The target was a DUF2470 domain-containing protein from Prochlorococcaceae.

Target sequence: MSADPLTAAVSERICKHMNDDHADAVLSYARHYGGIQQADQARMLAIHPDAMELEVDGATIRVPFDHTLGDSEDAHRTLVAMLRALPGPA

Starting antibody Fv, numbered sequentially along each chain: VH: QVQLVQSGAEVKKPGSSVKVSCKASGGTSSSSHDIWVRQAPGQGLEWMGRIRPSDGKTNYAQKFQGRVTITADKSTTTAYMELSSLRSEDTAVYYCARRTRDSALGVIRDWGQGTLVTVSS VL: DIQMTQSPSTLSASVGDRVTITCRASQSIFFLLAWYQQKPGKAPKLLIYKADELESGVPSRFSGSGSGTEFTLTISSLQPDDFATYYCQQLWYSPRTFGQGTKLEIK

In silico complex, binder last:
Amino acid sequence: MSADPLTAAVSERICKHMNDDHADAVLSYARHYGGIQQADQARMLAIHPDAMELEVDGATIRVPFDHTLGDSEDAHRTLVAMLRALPGPA
Amino acid sequence: QVQLVQSGAEVKKPGSSVKVSCKASGGTSSSSHDIWVRQAPGQGLEWMGRIRPSDGKTNYAQKFQGRVTITADKSTTTAYMELSSLRSEDTAVYYCARRTRDSALGVIRDWGQGTLVTVSS
Amino acid sequence: DIQMTQSPSTLSASVGDRVTITCRASQSIFFLLAWYQQKPGKAPKLLIYKADELESGVPSRFSGSGSGTEFTLTISSLQPDDFATYYCQQLWYSPRTFGQGTKLEIK
């Protein structure tokens, strides 16, 4: 178990995982937390300590976190918590 | 509700290939991924791979890398799984499956009926 | 690949029994675990997602718990319709691996 500082390399690794394996979650973040209800596609561009950057239908938006991320483990826990908080299907 | 209808059972010789089709019909909440899972007789479920229709990107379990090819044809709403270099241990029921687009978790709610592929010498 | 280990592999029980099936992940998958029920000759059916949320139409005698690496599926009062094989699946990593299954048999 390692907690890495949020460097550019760590940000890229997290974004690749989310885009490759959790693209629907990224879209849901854009819709729910980003407020873009009609979004068709979204991609995670970066994770910063205070926010994530998303590309949504060609435009860049910023989705703030509710706290400053301390490391890569905190980033994962926060993304997972945001995923869990999304409304279920229906 | 999506209905997934798979092609019929096949009997194959070792060393050959099989291509199983999976046609989707009904339902308006189209799937985000076409997923393939197999189950050997008396054995458990084994995740093989998936294709993301939006960009065609695939992901395969390491066990099947180099032997499996998953494709999708949006115009016919049909997905395909091709497994090459068949061996007797590839005898299994092959399922296609889909998750709903609104499922950020990727759970599988829709399954095809299964296709038995028998590899015999 | 993340390994998912279920225990027990086979469980014998009677109608009315409380049964518990466990699932262990080789690395943390947080809460991203699903449980499926499969009867012979049929495709699997989703029972539980998010480790503890019941799928619509699934009887309330089914419940799930756990997070991280340890998860349980509980049937509070076993019914005849519940004799089946149960699989867990992790949904955080690719490939989205299944446990090896737990066959629940009538005693």

All structures and effects on binding described here were computed from models of the complex, not measured.

## VH S54Y

In the model, VH S54Y seemed to leave affinity for the target higher. The serine in CDR-H2 had no consistent partner, and the tyrosine only grazed target A23 and D24. VH R52 stopped resting against A23, while VH R101 no longer lay near the like charge of target R31. Relief of that repulsion may have helped. This mutant became the current lead.

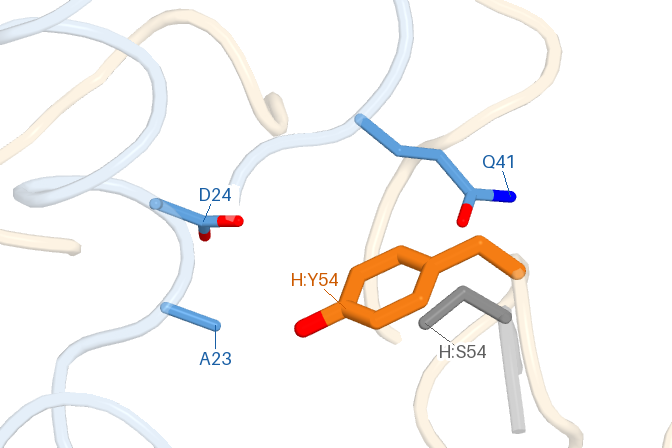
VH S54Y beside target A23, D24 and Q41, with the old side chain gray, the new one orange and target residues blue. Each close-up shows one of several predicted models, with close polar atoms joined by dashes; the text follows the consensus of the predictions, so the two can differ.

## VH R101L

VH R101L, in CDR-H3, was likely a setback for predicted binding. Arginine had formed a salt bridge with target D24, whereas leucine lay against the carboxylate without answering its charge, a plausible penalty. The pose also shifted: VH D102 lost its salt bridge to target R31 and settled against target P89. The change was dropped.

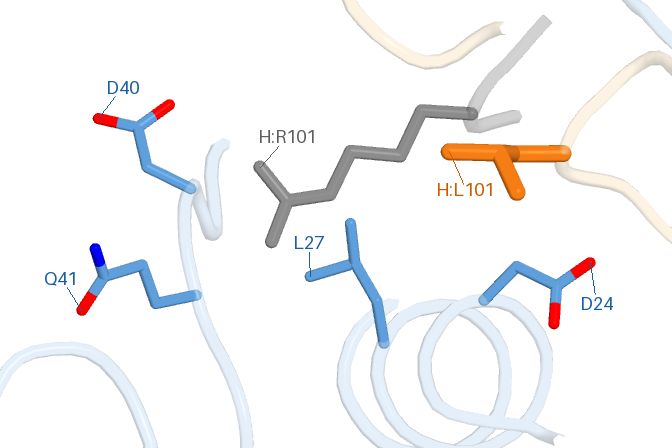
VH R101L with target D24, L27, D40 and Q41.

## VL Y93K

The VL Y93K mutant was expected to bind more avidly than the current lead. The tyrosine in CDR-L3 had made no lasting contact, but lysine lay against target H17, perhaps because its flexible chain reached where a ring could not. VH R52 lost a hydrogen bond to the backbone of target D20. The change was kept.

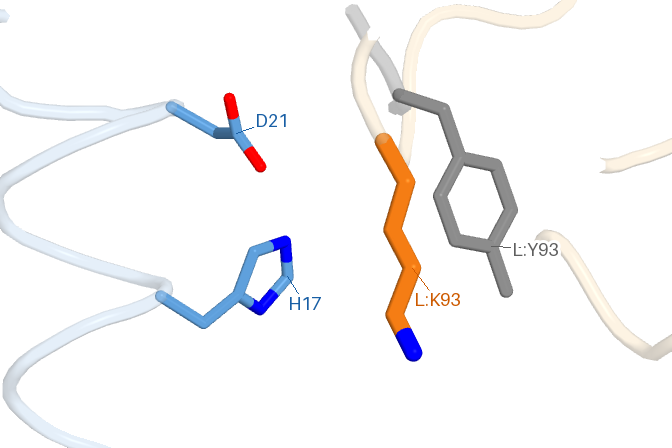
VL Y93K with target H17 and D21.

## VL F31V

Modelling VL F31V suggested poorer binding. The phenylalanine in CDR-L1 had spanned V80, L83 and R84 on a target helix, and valine reached only R84. Although VL L32 picked up contact with V80, the short, branched side chain apparently left too much of this surface uncovered. Phenylalanine stayed.

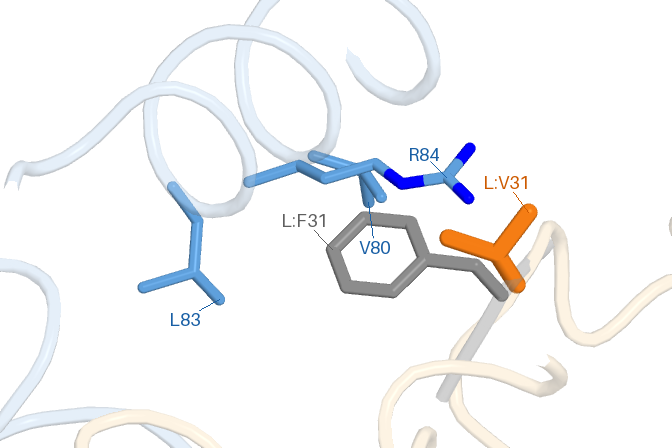
VL F31V with target V80, L83 and R84.

## VH L105I with VL Y49K/R96F

The variant combining VH L105I with VL Y49K/R96F was predicted to be affinity-enhancing. In CDR-H3, isoleucine preserved leucine's contact with target L83. At VL framework position 49, lysine gave up tyrosine's contact with target P89. In CDR-L3, phenylalanine rested against target D21 in place of arginine's hydrogen bond to that residue's backbone.

Elsewhere, the backbone of VL S94 gained a hydrogen bond to D21, and VH D102 met P89. No single change could be credited, and all three entered the current lead.

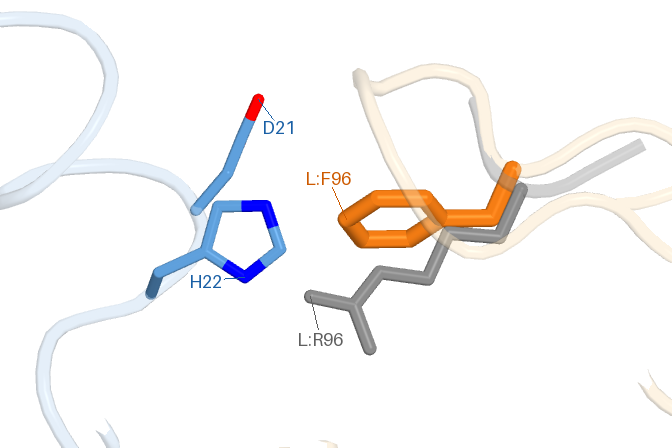
VL R96F with target D21 and H22.

## VH S32P with VL W92H/F96R

The computed effect of VH S32P with VL W92H/F96R on binding was strongly negative. VL W92 had nestled against target H17, H22, H76 and V80, with hydrogen bonds from its backbone to H17 and H22. Histidine kept only the bond to H22. VL R96 again bound the backbone of target D21, while VL S94 lost its bond to that residue. Proline in CDR-H1 removed a faint contact with target D24.

Loss of the broad indole surface was a plausible cause, though it was not isolated. None of these changes was kept.

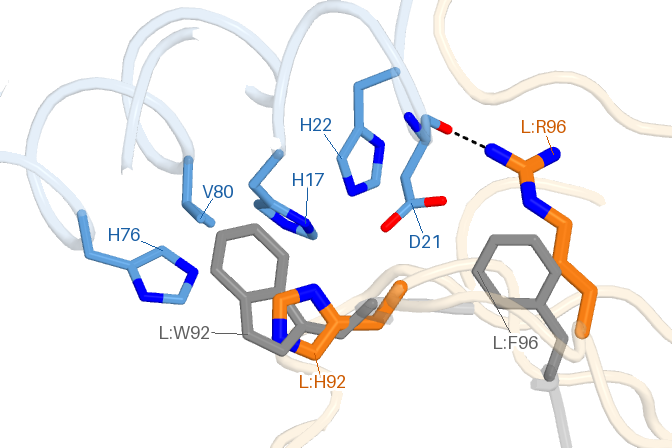
VL W92H/F96R with target H17, D21, H22, H76 and V80.

## VL F96L

VL F96L appeared to leave predicted affinity about where it was. Leucine did not maintain the ring's contact with target D21, while VH R101 gained a salt bridge to target D24. Either the ring contributed little or the new pairing offset its loss. The current lead retained phenylalanine.

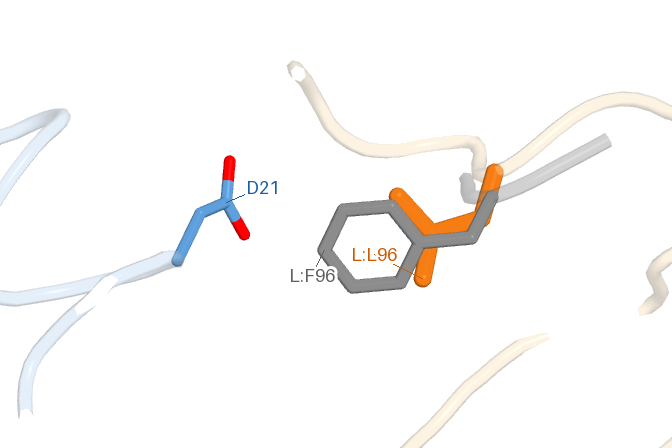
VL F96L with target D21.

## VH R52H

By prediction, VH R52H was likely a step backward. The arginine in CDR-H2 had hydrogen-bonded to the backbone of target N19, and the shorter histidine bonded to that of D20 instead. This exchange alone did not explain the result, although a positive charge may have suited the acidic neighborhood. Arginine was retained.

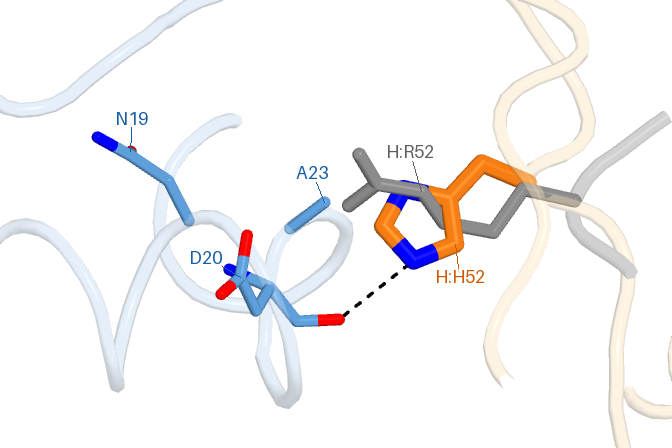
VH R52H with target N19, D20 and A23.

## VH R101K

The VH R101K mutant was expected to bind much as the current lead did. In that lead's model, the arginine sat near the like-charged target R31 and had no salt bridge to lose. Lysine preserved the charge and found no regular partner, so little seemed to be at stake. The change was not adopted.

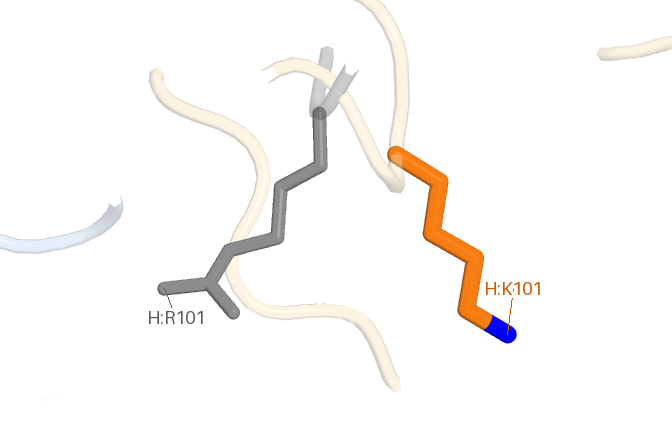
VH R101K, with the old binder laid onto the new pose and no target residue close enough to draw.

## VH S103N

Calculations on VH S103N suggested better binding. The serine in CDR-H3 had no persistent contact, and asparagine merely brushed target D24 and A90. Nearby, however, VH R101 gained a salt bridge to D24 and a hydrogen bond to the backbone of target D40. The benefit may therefore have come indirectly, through the conformation of the loop. This mutant became the current lead.

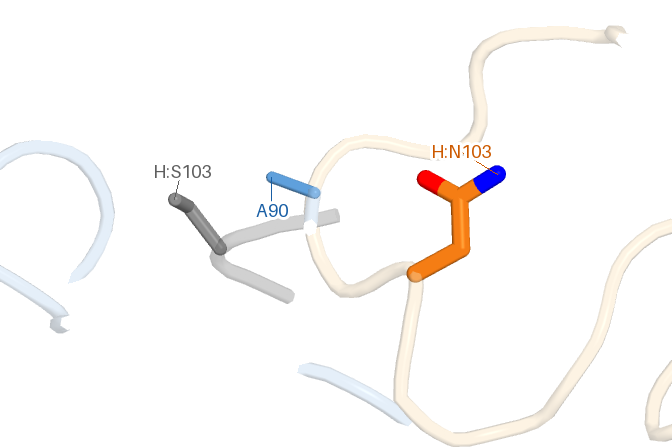
VH S103N near target A90, with the old binder laid onto the new pose.

## VH R101T/I105V with VL S94P

The variant carrying VH R101T/I105V with VL S94P was predicted to be sharply affinity-lowering. VH R101 had engaged target D24, L27 and D40, but threonine scarcely reached D24. Valine lost isoleucine's contacts with target L83 and A90. Proline, which has neither a backbone NH nor a hydroxyl, replaced serine's hydrogen bonds to target D21 with simple packing.

The pose shifted, and new salt bridges from VH R50 to target D21 and from VH R52 to target D20 apparently did not compensate. The loss could not be assigned to one change, and all were discarded.

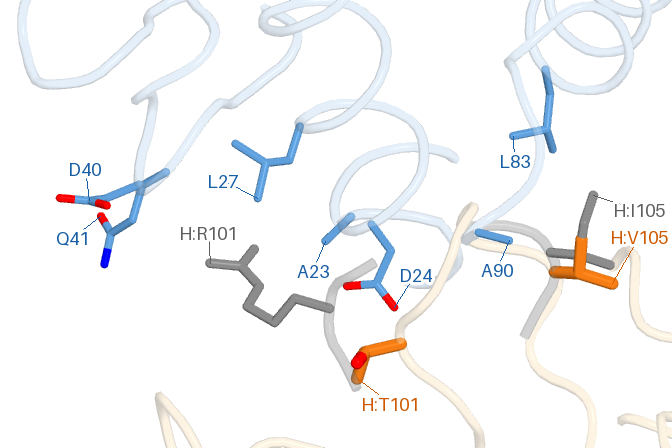
VH R101T/I105V with target residues including D24, L27, D40, L83 and A90.

## VL D52E

The modelled effect of VL D52E on binding was essentially neutral. Both acids formed a salt bridge from CDR-L2 to target R84, suggesting that the pairing tolerated an extra methylene. The backbone of VL K50 lost its hydrogen bond to R84 at no evident cost. Aspartate remained.

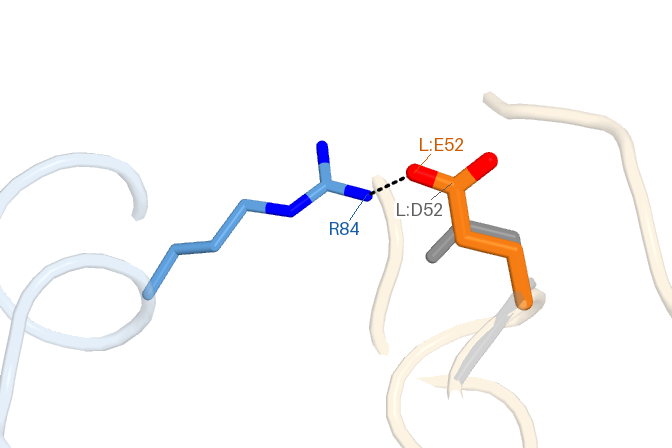
VL D52E with target R84.

## VH T100P

VH T100P seemed to leave computed affinity about unchanged. Threonine and proline alike only skimmed target D24, and this part of CDR-H3 apparently accommodated proline's restricted backbone. The current lead kept threonine.

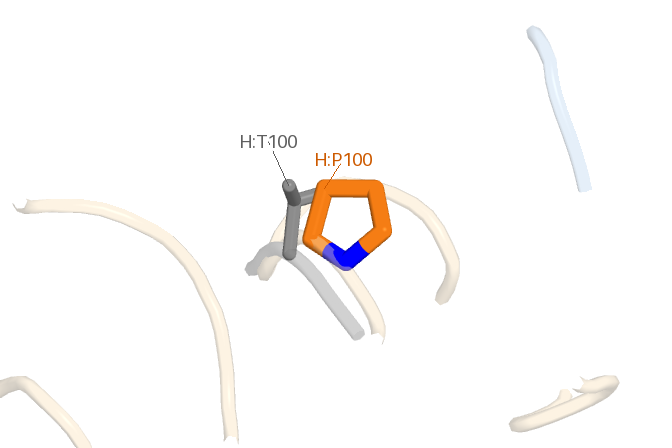
VH T100P, with no target residue near enough to draw.

## VH R99F

VH R99F was likely a major setback for predicted binding. The arginine in CDR-H3 had formed a salt bridge with target D24, whereas phenylalanine found no stable contact. The hydrogen bonds from VH S32 to D24 and from VH R101 to the backbone of target D40 also disappeared, as did the contact of VH A104 with target A25. The arginine thus appeared to support a wider network that a neutral ring could not, and it was kept.

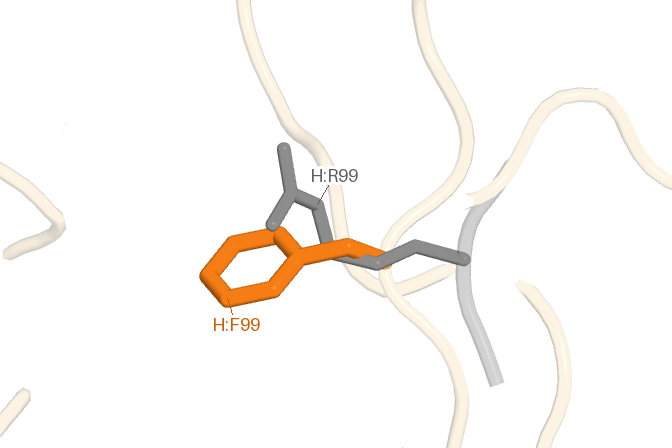
VH R99F, with the old binder laid onto the new pose and no target residue within drawing range.

## VH R101L/D102W with VL F30L

The mutant combining VH R101L/D102W with VL F30L was expected to bind far less avidly than the current lead. VH L101 only leaned on target D24, giving up the salt bridge and the contacts with target L27 and D40, and VH S32 lost its bond to D24. VH W102 lay against target P89, which aspartate had only grazed. In CDR-L1, leucine kept contact with target H76 and V80 but lost R77.

Since VH R101L had been unfavorable alone, it probably contributed here, though the shares of the other changes were unknown. None was carried forward.

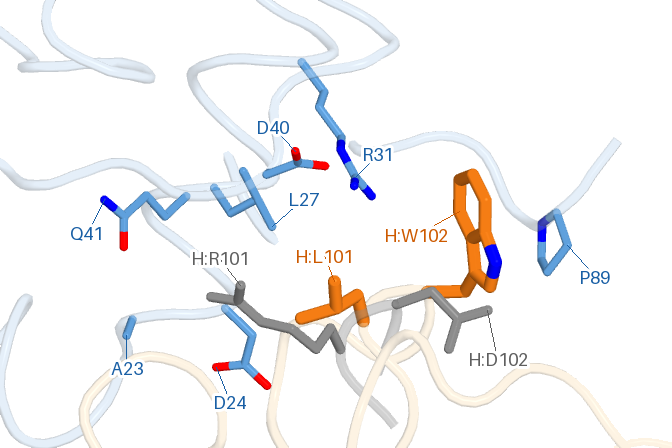
VH R101L/D102W with target residues including D24, L27, R31, D40 and P89.

## What the predictions favored

The best design carried VH S54Y/S103N/L105I and VL Y49K/Y93K/R96F. It was predicted to bind far better than the starting Fv, and its interface was modelled with confidence.

Final sequence: VH: QVQLVQSGAEVKKPGSSVKVSCKASGGTSSSSHDIWVRQAPGQGLEWMGRIRPYDGKTNYAQKFQGRVTITADKSTTTAYMELSSLRSEDTAVYYCARRTRDNAIGVIRDWGQGTLVTVSS VL: DIQMTQSPSTLSASVGDRVTITCRASQSIFFLLAWYQQKPGKAPKLLIKKADELESGVPSRFSGSGSGTEFTLTISSLQPDDFATYYCQQLWKSPFTFGQGTKLEIK

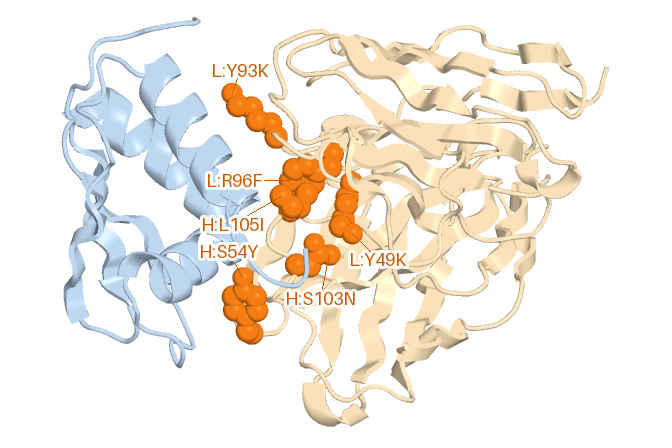
The final complex, with the target pale blue, the binder pale orange and side chains that differ from the start as orange spheres.

Along the target's acidic stretch from D20 to D24, the predictions favored long, positively charged side chains. VH R99 and R101 paired with D24, while VH R50 and R52 bonded to the target backbone nearby. Replacing arginine with an uncharged residue at VH 52, 99 or 101 lowered predicted binding, whereas lysine was tolerated at 101 in a lead that lacked its salt bridge.

On the target helix from H76 to R84, the models favored broad hydrophobic cover from VL F30, F31 and W92 and VH I105, with an acid at VL 52 facing R84. The case for a large side chain was clearest at VL 31, since the others were made smaller only in combination. VL S94, likewise changed only in combination, supplied hydrogen bonds to target D21.

The gains traceable to single changes came from VH Y54, VH N103 and VL K93, all at positions that had lacked a regular contact. The predictions thus favored building on such unused positions, while avoiding both the loss of positive charge around target D24 and smaller side chains over target V80.